Client: How does a small protein grip a site that mixes greasy side chains with charged ones and exposed backbone? The target is a DUF2625 domain-containing protein from an unclassified Streptomyces.

Target sequence: MAQVNRFPTDFDPGWHPATGLVVGHDIVGGVFALNGGDPAAAGRPGAPGQMTYFAPDALEWEAMEMGHSGWVSWLLSGRLETFYDGMRWPGWREETAALAVGQGLSVYPFLWSEEAHADLAATSRRPVPMREVLGVAADFARQMGPSEPGFLGDV

Starting binder, a minibinder: GEEEFSEEEFEELEEHFEDVLDFIYINVEAVERELEEYEEEDFDEEEREAYEFLFELNEERRRRRR

Here is the predicted structure of the unmutated complex.
Amino acid sequence: MAQVNRFPTDFDPGWHPATGLVVGHDIVGGVFALNGGDPAAAGRPGAPGQMTYFAPDALEWEAMEMGHSGWVSWLLSGRLETFYDGMRWPGWREETAALAVGQGLSVYPFLWSEEAHADLAATSRRPVPMREVLGVAADFARQMGPSEPGFLGDV
Amino acid sequence: GEEEFSEEEFEELEEHFEDVLDFIYINVEAVERELEEYEEEDFDEEEREAYEFLFELNEERRRRRR
């Protein structure tokens, strides 16, 4: 909808020239966005046209050092393991495959905590609506991060 | 379309793309609107075909797993 990237509902192009486009998310609260002409206005690093990722284990945007075409090629490669190395636990395949449409995983201790960084396998995980995952991450990023995360998508 | 994937082909694709099928959700509506608007430079025909492939694969998986 128009709220994915903060465009007027009657026009609704899915894109904003300065801030770019949120194109997807993952079930642990990561968000993928394509930078527009002024990434800094959206609180995102990197260059115009570069892909960025809101990292739920750090609560901040990271530049992916690839454009949109590169990102699509990466998705089709089937080799996402290196990217997600720090966000996998025993049984993650079964847990993610069991999620209903629109669900994500609430992880406790939180992914950004020292406890989770030290031992992700020991965390507990519970299916919840995806908007709760993103909402909690956004709330904590505002309280703890260097800047606001901005718009994380409408789920 | 509907019978693009045999059961054996789908199983191989499912294994290969498990992260994209179960861990990542693409905002198809937002991407489709962007593709309509940026016909020239940011979203070419190959990117459109790639997104359509991923969307179809994801829909097929959801049907088979239900």
């Amino acid at each position: 909808m128009a709220q994915v990237n903060r465009f007027p509902t009657d026009f609704d192009p899915g894109w904003h020239p300065a801030t770019g486009l949120v194109v997807g998310h993952d079930i642990v609260g990561g968000v993928f966005a394509l930078n527009g002409g002024d990434p800094a206005a959206a609180g995102r690093p990197g260059a115009p046209g570069q892909m960025t990722y809101f990292a739920p284990d750090a609560l901040e945007w990271e530049a992916m050092e690839m454009g949109h075409s590169g990102w699509v090629s990466w998705l089709l490669s089937g080799r996402l393991e290196t990217f997600y190395d720090g966000m996998r636990w025993p049984g993650w395949r079964e847990e993610t495959a069991a999620l209903a449409v629109g669900q994500g995983l609430s992880v406790y201790p939180f992914l950004w905590s020292e406890e989770a960084h030290a031992d992700l396998a020991a965390t507990s995980r519970r299916p919840v609506p995806m908007r709760e995952v993103l909402g909690v991450a956004a709330d904590f990023a505002r309280q703890m991060g260097p800047s606001e995360p901005g718009f994380l998508g409408d789920v | 379309g509907e019978e693009e994937f045999s059961e054996e082909e789908f199983e191989e694709l499912e294994e290969h793309f498990e992260d994209v099928l179960d861990f990542i959700y693409i905002n198809v509506e937002a991407v489709e609107r962007e593709l309509e608007e940026y016909e020239e430079e940011d979203f070419d025909e190959e990117e459109r075909e790639a997104y359509e492939f991923l969307f179809e694969l994801n829909e097929e998986r959801r049907r088979r797993r239900r």

Consultant: It has to cover the nonpolar surface while giving buried polar groups partners to replace water. Every structure and outcome here is computed, and none comes from an assay. Each design mutates the template, meaning the best binder so far.

Client: Are H16->L and F17->Y, in the first helix, tolerated without loss of affinity?

Consultant: Yes, predicted affinity is about unchanged, and the template stays. Leucine gives up histidine's hydrogen bond to the backbone of target S77, while tyrosine rests on target L76 as phenylalanine does. The binder shifts, apparently at little net cost.

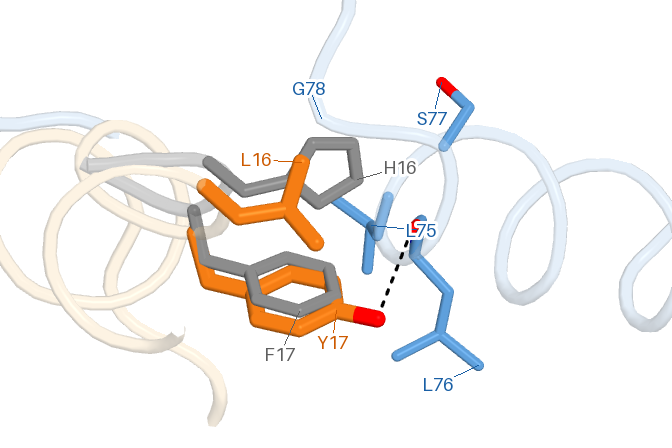
H16->L and F17->Y beside target L75 to G78, with old side chains gray, new ones orange and target residues blue. Here and below, any dashes link polar atoms that lie close in one sampled model; the text goes by what most predictions agree on, which may be fewer bonds.

Client: Do R33->H and E47->A make this a weaker binder?

Consultant: No, modelled binding is much the same, so neither is kept. Alanine in the third helix cannot make glutamate's hydrogen bonds to target H68 and S69. Histidine in the second helix reaches target F7 and W15, where arginine has no steady contact. Gains and losses may cancel.

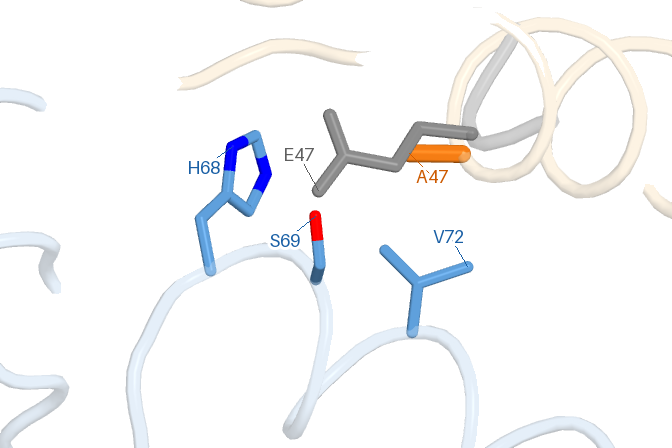
E47->A near target H68, S69 and V72.

Client: Do I26->P and Y38->A weaken or strengthen the association?

Consultant: They strengthen it in the prediction, and both enter the template. Proline, in the binder's short strand, drops isoleucine's contact with target L75. Alanine, in a loop, settles against target W15, whereas tyrosine has no steady partner. The binder repositions, and its D22 takes over from E18 in pairing with target R93. Smaller residues may allow a better seating, though neither can be credited alone.

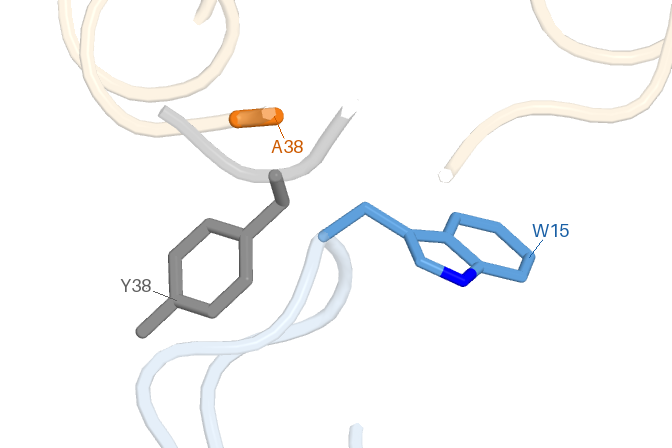
Y38->A beside target W15, with the old binder laid onto the new pose.

Client: Is the variant with R33->Y, E47->D and Y51->R predicted to be the better binder?

Consultant: No, it is predicted worse, with no reliable placement, and is dropped. In the template, E47 lies on target W15 and Y51 on target L21 and H68. Shortening one and replacing the other's ring with a charge could disturb that largely nonpolar patch.

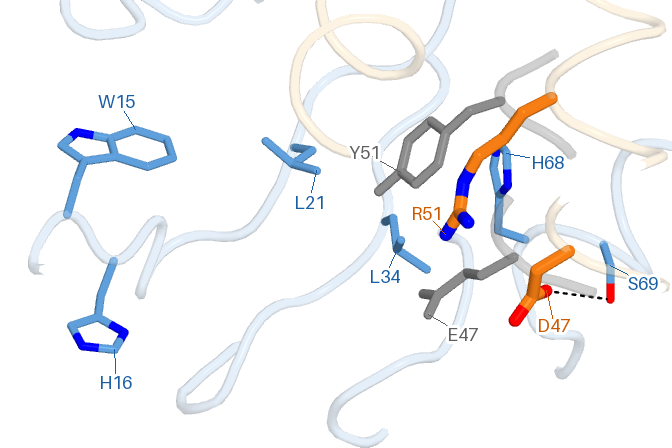
E47->D and Y51->R near target W15, L21 and H68.

Client: Might D22->E with E47->I be expected to bind more poorly?

Consultant: Yes, poorer binding is expected, so the template stands. D22 sits against target W92 and forms a salt bridge with target R93. Glutamate keeps the charge but extends its reach, while isoleucine puts a branched group where E47 meets target W15. The docking is too uncertain to show which matters.

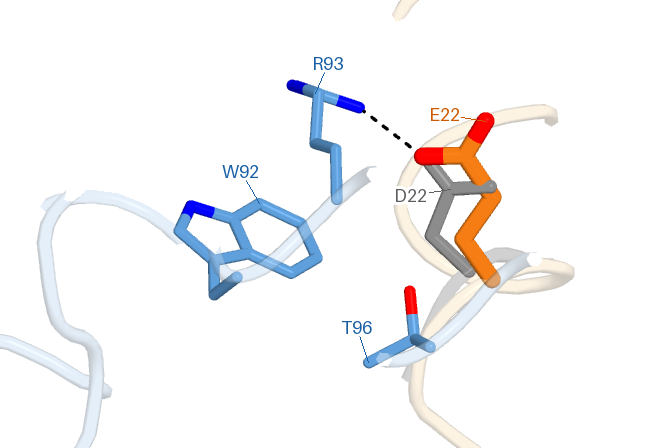
D22->E near target W92, R93 and T96.

Client: Would F23->L with D42->I be a step backward?

Consultant: Yes, predicted binding worsens greatly, and both are discarded. F23, ending the first helix, nestles among target I27, Y84, R88 and W92, and loop residue D42 touches target W15. Both replacements are nonpolar, yet no convincing complex emerges, so greasiness alone does not appear sufficient.

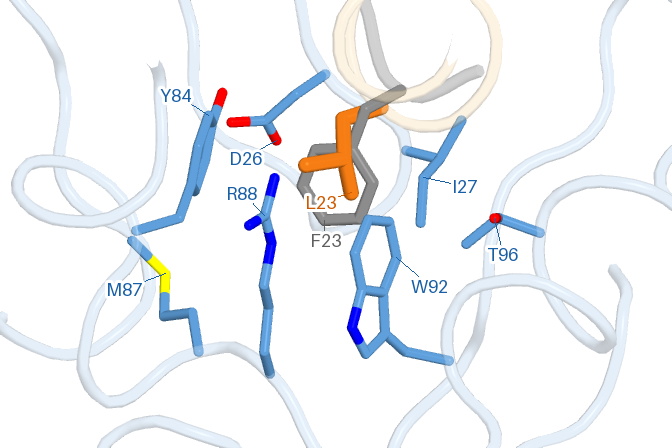
F23->L among target I27, Y84, R88 and W92.

Client: Are N27->Y and D42->F tolerated?

Consultant: No, much of the predicted affinity is lost, and neither is kept. N27, just past the binder's strand, hydrogen-bonds to the backbone of target V22 and pairs backbones with target V23. A bulky ring might crowd that junction, or phenylalanine might fit badly by target W15. No dependable structure settles it.

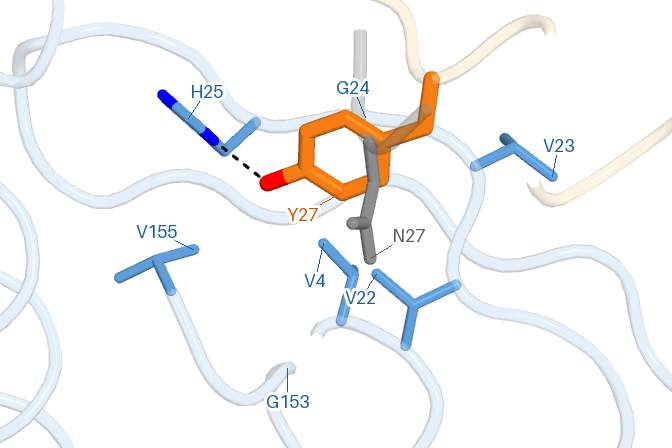
N27->Y beside target V22, V23 and G24.

Client: Do F23->E and R33->A make it a weaker binder?

Consultant: Yes, far weaker by prediction, without a clear docking, so the template holds. R33 has no steady contact to lose, which casts suspicion on position 23. Burying a carboxylate near target D26 and the rings of Y84 and W92 could be costly.

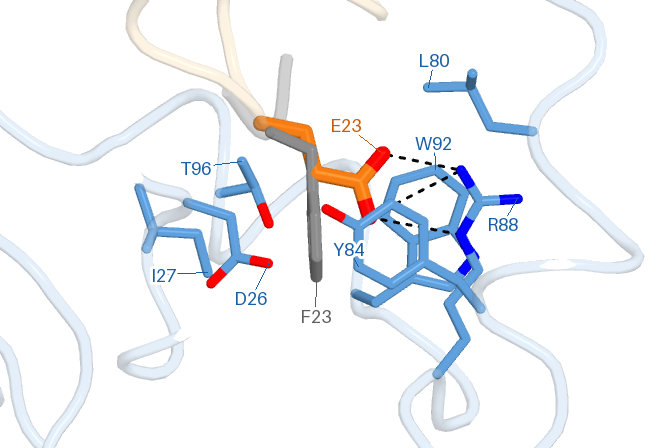
F23->E among target D26, Y84, R88 and W92.

Client: Do N27->V, A30->V and R65->A weaken or strengthen the association?

Consultant: They weaken it in the model and are dropped. Valine lacks the amide that N27 offers target V22, and alanine cannot reach the backbone of target T96 as R65 does from the third helix. A30 only grazes the target. Lost hydrogen bonds are a plausible cause, but the variant's placement is unresolved.

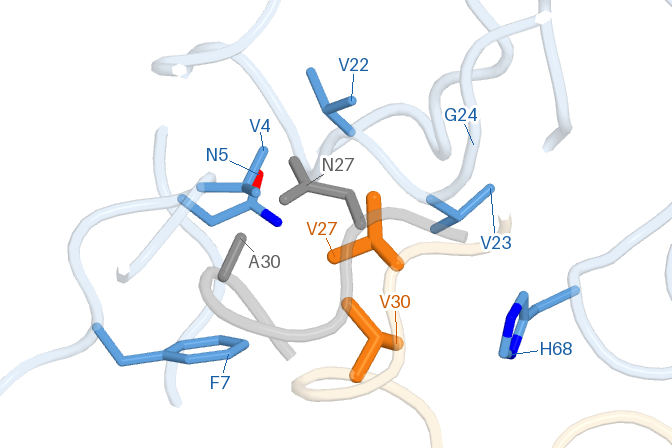
N27->V and A30->V near target V22, V23 and G24.

Client: Is the variant with D19->W, Y25->M and R33->E the better binder?

Consultant: No, it is predicted much worse and is set aside. Tryptophan removes D19's salt bridge with target R88. Methionine removes strand residue Y25's hydrogen bonds to the backbone of target A100 and Q103, and position 33 reverses charge. With no trustworthy complex, the blame cannot be divided.

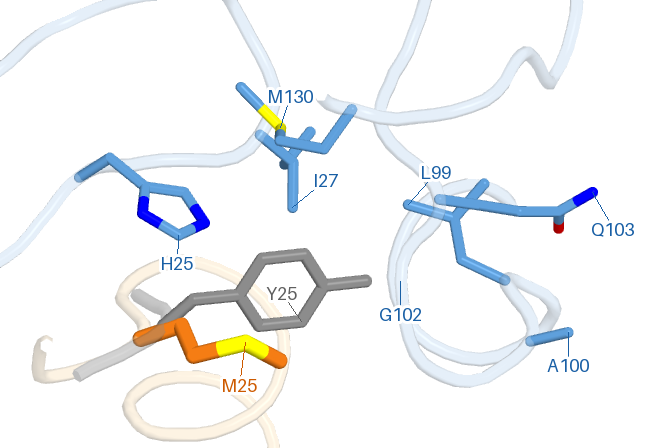
Y25->M near target H25, I27, A100 and Q103.

Client: Might H16->N, Y25->N and R65->K bind more poorly?

Consultant: No, they should bind better, and all join the template. N16 keeps a hydrogen bond to the backbone of target L76. N25 gives up tyrosine's broad contacts but retains backbone pairing with target H25 and adds a hydrogen bond to it. K65 reaches the backbone of target T96, A97 and L99, where arginine reaches only T96. An ammonium group suits clustered carbonyls, which may contribute.

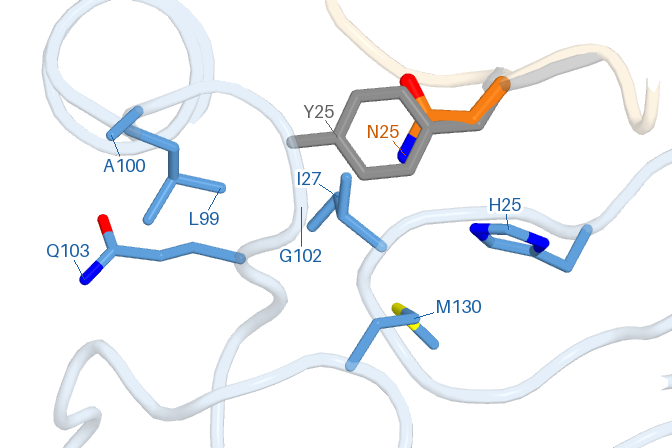
Y25->N near target H25, I27 and Q103.

Client: Would D22->A, N27->D and E34->L be a step backward?

Consultant: Yes, computed binding worsens, and the template stays. Aspartate bonds to target N5 but loses N27's hydrogen bond to the backbone of target V22, probably because it cannot donate one. Alanine removes a charge near target R93, and leucine keeps E34's contact with target L21 but leaves P17.

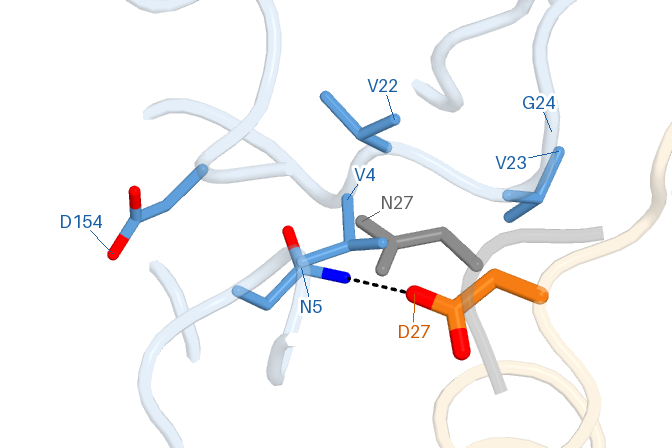
N27->D near target N5, V22 and V23.

Client: Are R33->Y and E36->D, in the second helix, tolerated?

Consultant: No, predicted affinity falls, so the pair is dropped. Tyrosine gains contacts with target F7, W15, P17 and L21, while position 36 has no steady partner either way. Elsewhere, binder F17 leaves target L76 and N25 loses a hydrogen bond to target H25. Added contact in one place may unseat another.

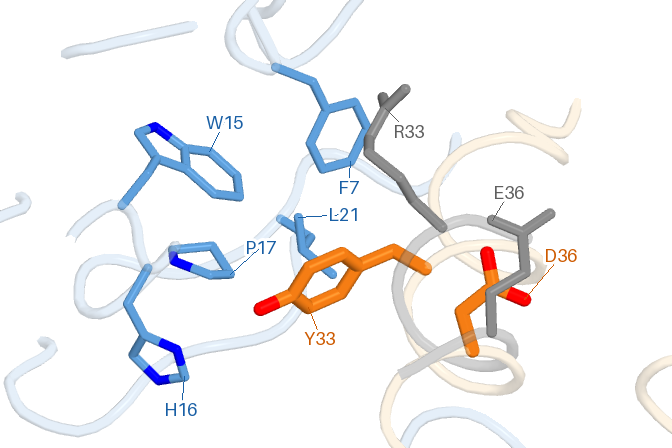
R33->Y and E36->D with target F7, W15, P17 and L21, the old binder laid onto the new pose.

Client: Do F23->T and E36->D make it a weaker binder?

Consultant: No, a stronger one by prediction, and both are carried forward. Threonine sheds most of the ring's packing but still touches target Y84, keeps the backbone bond to target I27 and adds a hydrogen bond to target R88. A small hydroxyl side chain may suit this partly polar pocket in a way leucine and glutamate do not. D36 still makes no steady contact, though its share is not isolated.

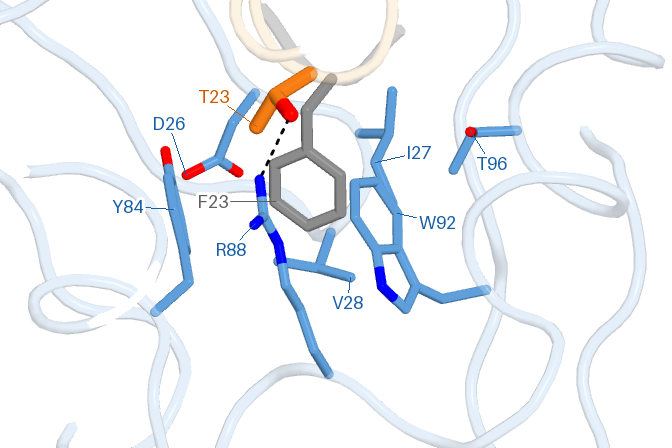
F23->T among target I27, Y84, R88 and W92.

Client: Do D22->E and K65->V weaken or strengthen the association?

Consultant: They weaken it sharply in the model, and neither is kept. Glutamate preserves the salt bridge to target R93 but leaves W92. Valine still touches target V101 but forfeits lysine's hydrogen bonds to the target backbone, which seems the likelier cost.

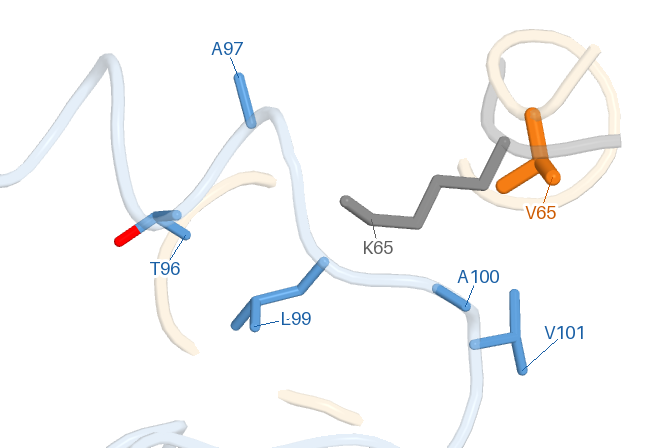
K65->V near target T96, A97, L99 and V101.

Client: Is the variant with N27->L and K65->W the better binder?

Consultant: No, it is predicted far worse, with no credible docking, and is discarded. Both mutations replace polar groups that bond to target backbone, at V22 and around T96, with large hydrophobic ones. That could leave carbonyls without partners at both places.

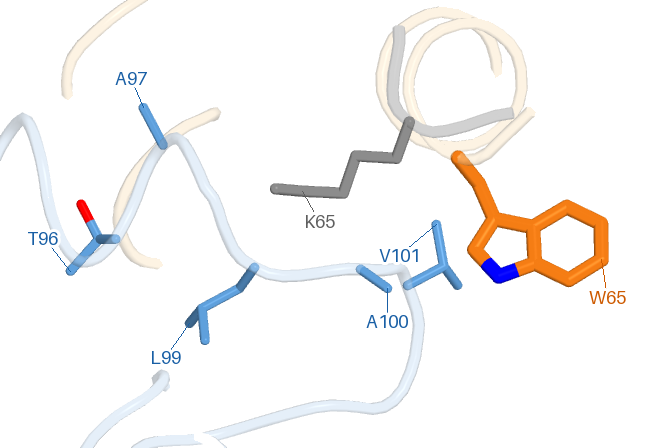
K65->W near target T96, A97, L99 and V101.

Client: Might F43->Y, A50->K and Y51->H bind more poorly?

Consultant: Yes, much poorer binding is expected, and the template holds. Binder F43 and Y51 both lie against target W15, and A50 fits against target S69 and V72. A long, charged lysine may not fit there, and the other mutations make the patch more polar. The uncertain structure leaves this an inference.

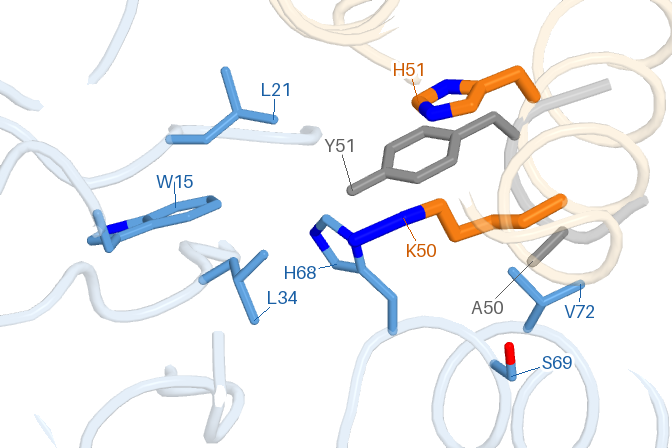
A50->K and Y51->H near target W15, H68, S69 and V72.

Client: Which design comes out best overall?

Consultant: The one carrying H16->N, F23->T, Y25->N, I26->P, E36->D, Y38->A and R65->K. It is predicted to bind far better than the start, with a confidently modelled interface.

Final sequence: GEEEFSEEEFEELEENFEDVLDTINPNVEAVERELDEAEEEDFDEEEREAYEFLFELNEERRRRKR

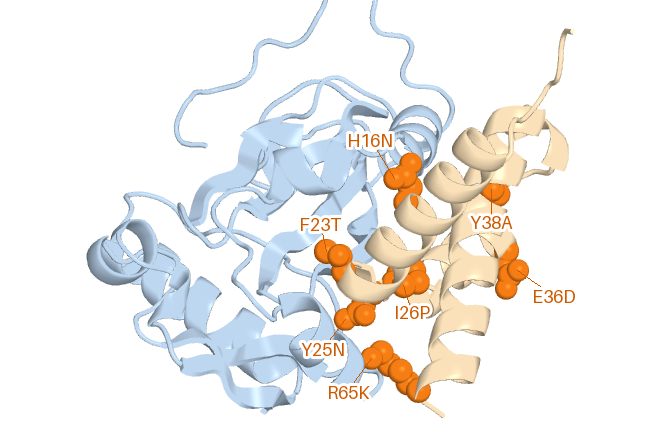
The final complex, with the target pale blue, the binder pale orange and side chains that differ from the start as orange spheres.

Client: What does this target want from a binder?

Consultant: The predictions favor backbone pairing from binder positions 23, 25 and 27 to target I27, H25 and V23, with compact polar side chains there: threonine, asparagine and asparagine. They favor lysine at 65 for the carbonyls around target T96, and aspartates at 19 and 22 for target R88 and R93.

Nonpolar contact completes the modelled interface. Binder F17, V20, F53 and L54 cover the target helix from W71 to L76, while A38, F43 and Y51 gather around target W15, with small A50 nearby.

The predictions disfavor replacing N27, putting hydrophobic residues at 65, and introducing positive charge at 50 or 51. Every design combines mutations, so these preferences remain inferences about individual positions.